The target was VspR, a transcriptional regulator from Pseudomonas. Its binding site lay across helices, where nonpolar side chains sat alongside positively charged arginines.

Target sequence: MKPASFALDRHVYELLQSGELDSFTCRGLRDAYARSYGVAREHTSDLRRYIFRQILRLERIEWVVRDPEKRGRDQLYHLQDLPPSVNLRLIDEGYQFFAPRAELPADDTEKGASTNEHTARRLQAMVKETRLDFLTSMGEAERYKQLLEDLPHLHSKLESDYVEARDRSSRLLGHLKAVEKTLKILGIE

The starting design was a helical minibinder of 66 residues: SREELIEELRFLKEFFEILLEIYIERVKKSRKEGGTEEEREKMRQIARLIFSFGGEMVEVMKKLAQ

All structures and binding effects here were predicted by a model, and experiments might show otherwise. Each mutant was made from the baseline, the best binder so far, and the target was never mutated.

## Mutant 1: Glu8→His + Phe15→Trp

In the binder's first helix, Glu8 formed a salt bridge with target Arg171 and a hydrogen bond with His175. Phe15 nestled among target Leu123, Met126, Ala178, Val179 and Thr182. Predicted affinity fell sharply, and the mutant could not be placed reliably. The larger ring may have crowded its patch, or the lost charge pairing may have mattered.

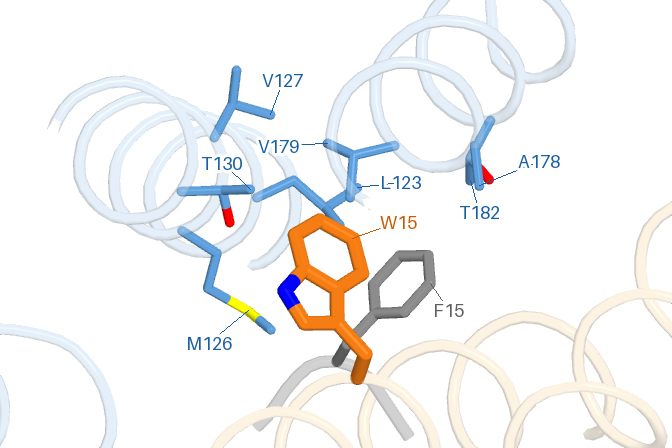
Phe15→Trp is shown with the old side chain gray, the new one orange, and target residues, including Leu123, Met126 and Val179, blue. Here and below, any dashes link polar atoms that lie close in one sampled model; only those that persist from model to model count as bonds in the text.

## Mutant 2: Phe11→Leu + Ile18→Asn

Phe11 lay against target Met126, His175 and Val179, and Ile18 against target Arg122, Leu123 and Met126. This mutant was predicted to bind far more weakly, with no dependable binding geometry. Both mutations reduced nonpolar surface, probably leaving the area around target Met126 poorly covered.

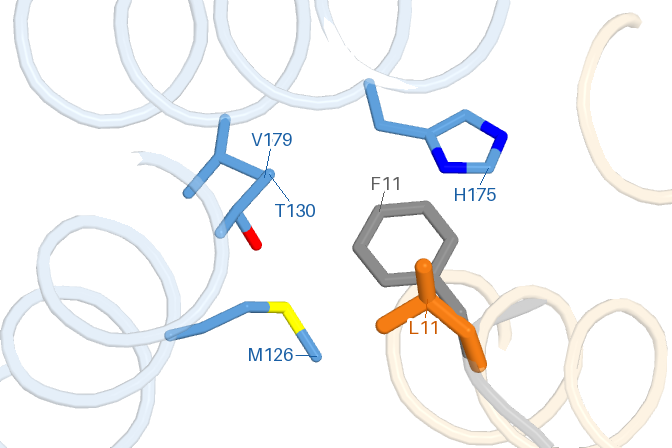
Phe11→Leu is overlaid on the baseline pose near target Met126, His175 and Val179.

## Mutant 3: Leu12→Ile + Glu25→Asn

Leu12 had no lasting contact with the target, and Glu25 only grazed target Asn116. Predicted binding was essentially unchanged. Ile12 stayed off the interface and Asn25 brushed target Thr115 and Asn116, suggesting that both mutations were peripheral.

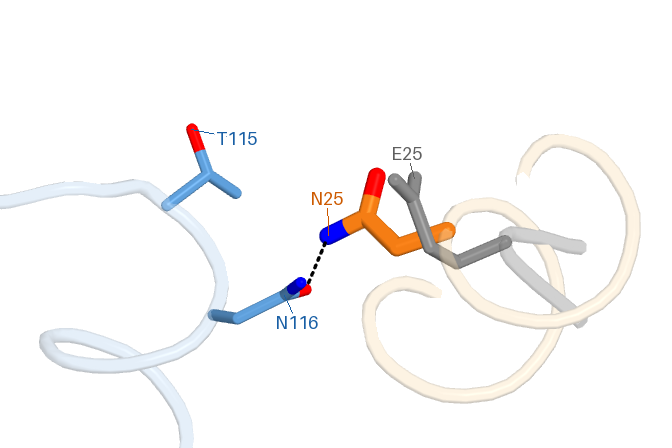
Glu25→Asn appears beside target Thr115 and Asn116.

## Mutant 4: Phe15→Lys + Ile22→His

Phe15 occupied the nonpolar patch around target Val179, while Ile22 rested on target Thr119 and Leu186. Predicted binding was much weaker, and the binder's position became uncertain. Burying a charged lysine or a polar histidine would plausibly cost favorable interactions with water.

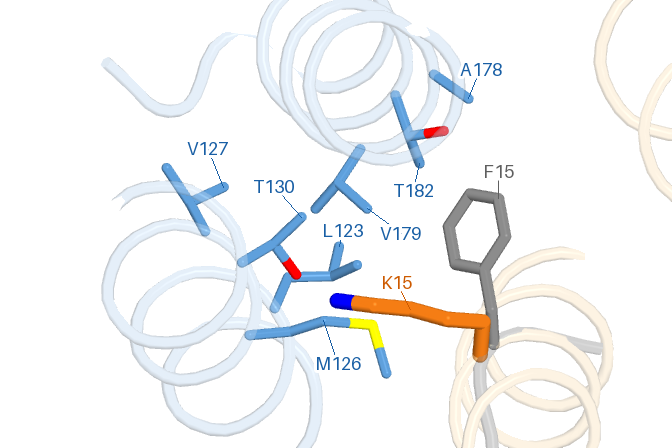
Phe15→Lys is overlaid on the baseline pose among target Leu123, Ala178 and Val179.

## Mutant 5: Glu7→Asp + Glu14→Ile

Glu7 made salt bridges with target Arg53 and Arg168, and Glu14 touched target Met126. Predicted affinity held about level. The shorter Asp7 lost those bridges, while Ile14 kept the methionine contact. Binder Glu4 gained a bridge to target Arg168, perhaps compensating.

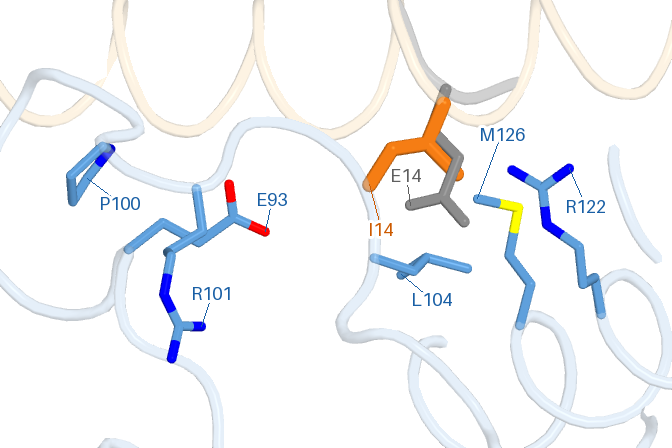
Glu14→Ile is shown with target residues including Arg122 and Met126.

## Mutant 6: Phe11→Trp + Phe15→Val

These phenylalanines, a helical turn apart, both contacted target Met126 and Val179. Predicted affinity fell steeply, and no reliable complex emerged. Valine may have underfilled its patch, or tryptophan may have fitted poorly; the paired mutations could not separate these explanations.

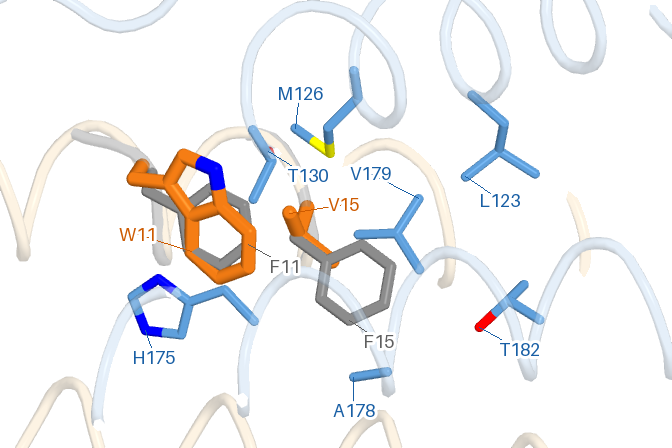
Phe11→Trp + Phe15→Val is overlaid on the baseline pose near target Met126, His175 and Val179.

## Mutant 7: Glu8→Asn + Arg10→Thr

Glu8 engaged target Arg171 and His175, whereas Arg10 scarcely reached target Phe98. The mutant was predicted to bind far more tightly and became the baseline. Asn8 lay against target Arg171, binder Thr10 and Ile6 met target Phe52, and binder Glu4 settled against target Arg168 and Arg171. Removing a long, positive side chain near an arginine-rich surface may have helped, though neither mutation was tested alone.

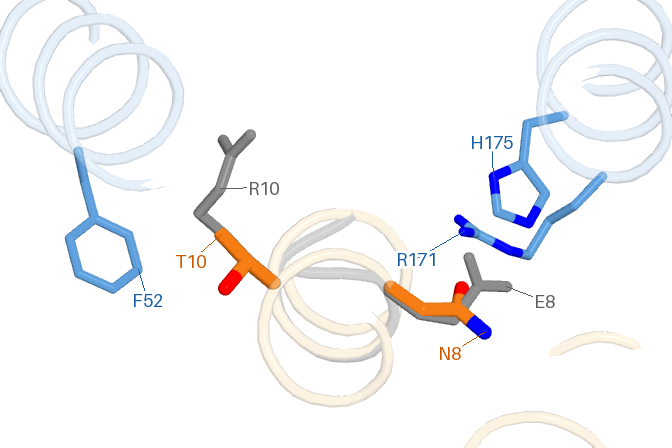
Glu8→Asn + Arg10→Thr appears near target Phe52, Arg171 and His175, with the old binder overlaid on the new pose.

## Mutant 8: Glu25→Lys + Phe53→Ser

Glu25 skimmed target Asn116, and Phe53, in the binder's second helix, covered target Ala178. Predicted binding was far weaker, and the binder shifted. Ser53 lost its hold, while Lys25 hydrogen-bonded to the backbone of target Ser114. Other contacts formed, but those of binder Glu4, Ile6 and Glu7 with target Arg168, Phe52 and Leu56, respectively, disappeared. Losing the ring or reversing the charge could have driven the shift.

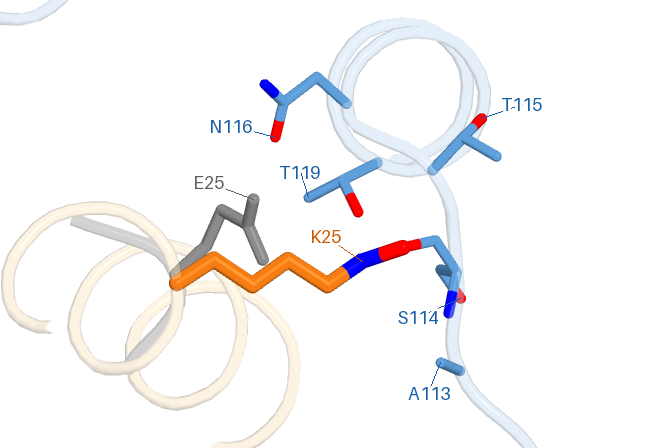
Glu25→Lys appears near target Ser114 and Asn116, with the old binder overlaid on the new pose.

## Mutant 9: Ile18→Gly + Glu21→His

Ile18 leaned on target Arg122 and Leu123, and binder Glu21 formed a salt bridge with that arginine. Predicted affinity fell greatly, leaving no trustworthy placement. Glycine removes packing surface and destabilizes helices, while histidine lacks the negative charge, so either could have contributed.

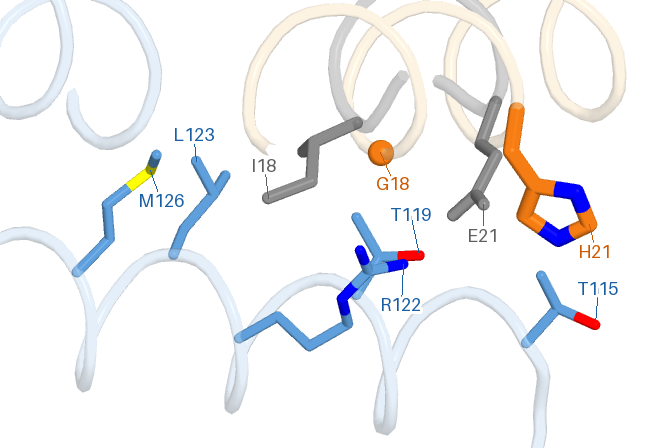
Ile18→Gly + Glu21→His is overlaid on the baseline pose beside target Arg122 and Leu123.

## Mutant 10: Glu4→Tyr + Asn8→Gln

Glu4 touched target Arg168 and bridged to Arg171, but sat near the target's like-charged Glu164. Asn8 also touched target Arg171. Predicted binding stayed about the same. Tyr4 lay against target Glu164 and Arg168, and Gln8 retained the Arg171 contact. Binder Ser1 and Glu14 gained polar contacts while Thr10 left target Phe52, so gains and losses may have balanced.

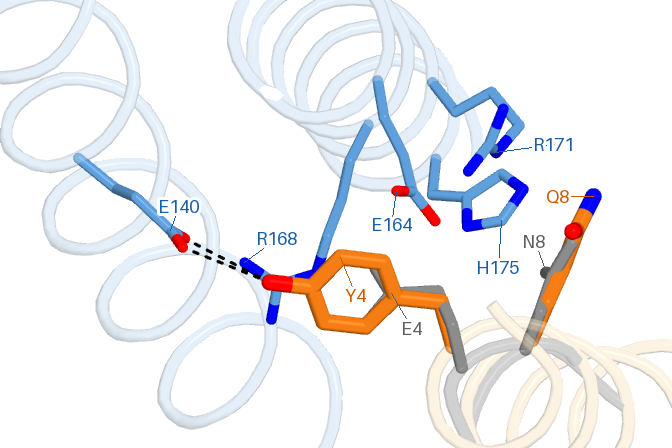
Glu4→Tyr + Asn8→Gln appears near target Glu164, Arg168 and Arg171, with the old binder overlaid on the new pose.

## Mutant 11: Glu4→Ala + Phe11→Trp

Glu4 faced the mixed charges of target Glu164, Arg168 and Arg171, while Phe11 contacted target Met126, His175 and Val179. Predicted affinity rose, and both mutations entered the baseline. Trp11 kept the ring's contacts and added a hydrogen bond to target Thr130, while Ala4 only grazed target Arg171. The new bond or relief of charge repulsion may have outweighed the lost contacts, including those of binder Ile6 and Glu7 with target Phe52 and Leu56. In hindsight, Val15 seemed the likelier problem in mutant 6.

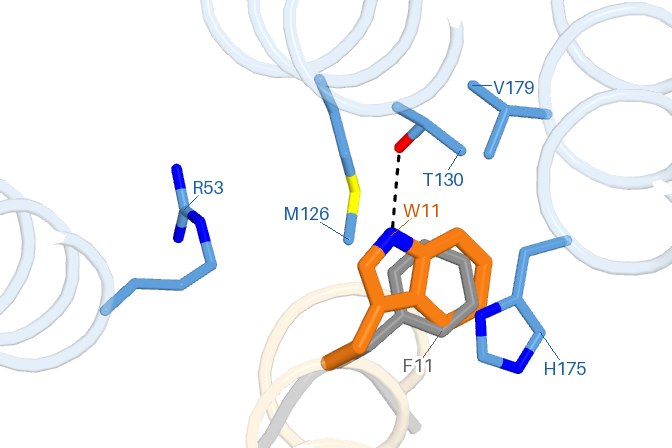
Phe11→Trp is shown among target Met126, Thr130, His175 and Val179.

## Mutant 12: Glu3→Leu + Val58→Ala

Neither Glu3, in the first helix, nor Val58, in the second, touched the target consistently. Predicted affinity hardly moved. Leu3 reached target Glu59 and Arg60, and binder Glu17 and Glu21 gained polar contacts with target Arg122 and Thr119, but these apparently added little.

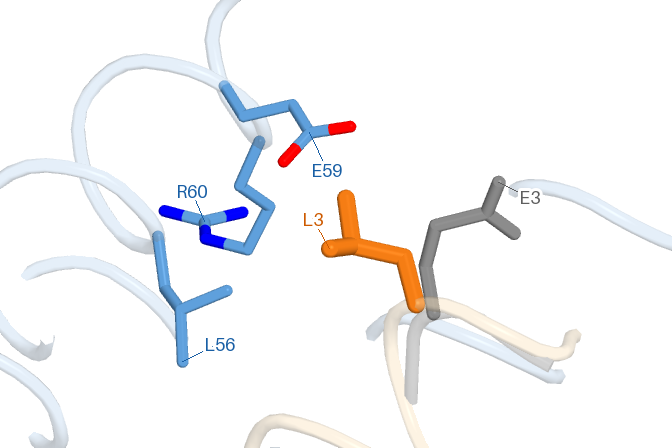
Glu3→Leu appears beside target Leu56, Glu59 and Arg60.

## Mutant 13: Ile6→Glu + Thr36→Ser

Ile6, in the first helix, and Thr36, in the loop, lacked persistent target contacts in this baseline. The mutant was predicted to bind more weakly. Neither new residue engaged the target, so the contacts did not explain the result.

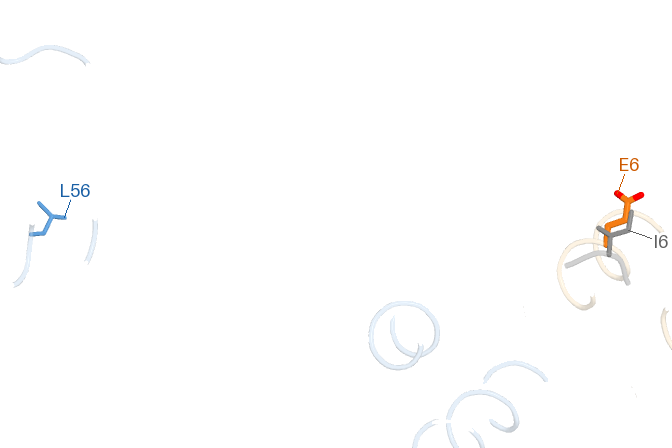
Ile6→Glu is shown near target Leu56.

## Mutant 14: Glu3→Leu + Lys13→Glu

Glu3 and Lys13, both in the first helix, had no regular target partners. Predicted binding was comparable to the baseline's. Leu3 met target Glu59, and Glu13 stayed clear. Binder Ile6 regained target Phe52 while Phe15 lost target Leu123, possibly an even trade.

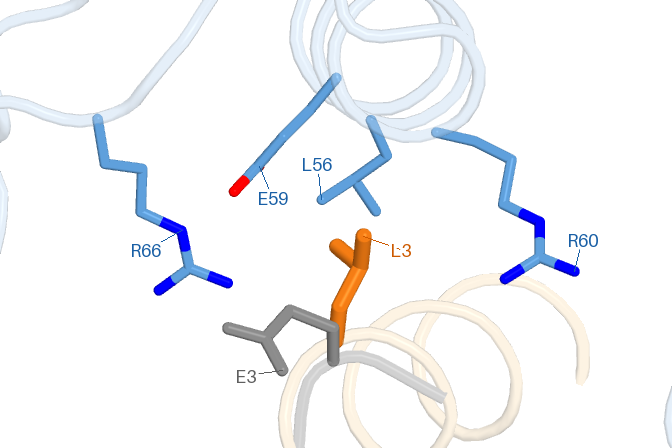
Glu3→Leu appears with target Leu56, Glu59, Arg60 and Arg66.

## Mutant 15: Ile6→Glu + Glu17→Ala

Ile6 had no stable target partner, while Glu17 paired with target Arg49. Predicted affinity remained similar. Ala17 lost that salt bridge, but Glu6 formed one with target Arg66, perhaps offsetting it. This bridge was absent in mutant 13, so it seemed an undependable gain.

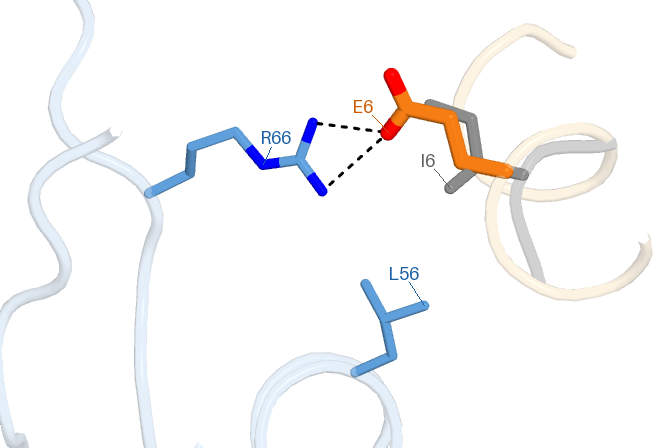
Ile6→Glu is shown beside target Leu56 and Arg66.

## Mutant 16: Ile18→Tyr + Ile22→Phe

Ile18 contacted target Arg122, and Ile22 sat against target Thr119 and Leu186. Predicted binding was much weaker, with no well-defined arrangement. The aromatic rings were probably too bulky for one or both sites.

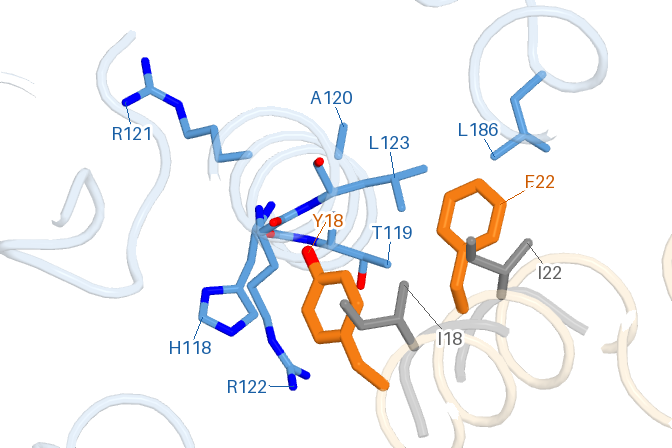
Ile18→Tyr + Ile22→Phe is overlaid on the baseline pose near target Thr119, Arg122 and Leu186.

## The final design and what VspR favored

The best design was mutant 11, carrying Glu4→Ala + Glu8→Asn + Arg10→Thr + Phe11→Trp. It was predicted to bind far more tightly than the starting design.

Final sequence: SREALIENLTWLKEFFEILLEIYIERVKKSRKEGGTEEEREKMRQIARLIFSFGGEMVEVMKKLAQ

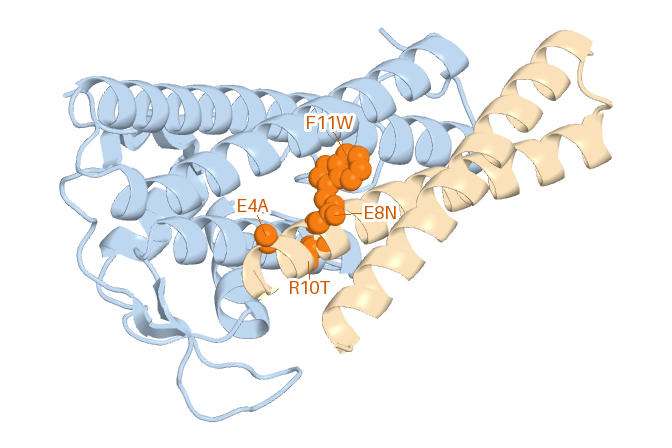
The final complex shows the target in pale blue and the binder in pale orange, with mutated side chains as orange spheres.

The predictions favored a nonpolar stripe along the binder's first helix. Trp11 and Phe15 covered target Met126 and Val179, with the tryptophan also hydrogen-bonding to target Thr130. Medium-sized Ile18 and Ile22 continued the stripe toward target Arg122 and Leu186. From the second helix, Phe53 covered target Ala178, while Lys42, Gln45 and Ile46 gathered around target Ile185.

Around this core, the favored design paired binder Glu7, Glu14, Glu17 and Glu21 with target Arg168, Arg53, Arg49 and Arg122, respectively, although the first three appeared replaceable. It carried small, neutral residues at positions 4, 8 and 10, with Thr10 against target Phe52 and Leu56.

The predictions disfavored mutants that shrank, enlarged or added polarity to binder positions 15, 18 or 22, as well as the one that removed the Phe53 ring. Because mutations always came in pairs, these preferences for individual positions remained inferences.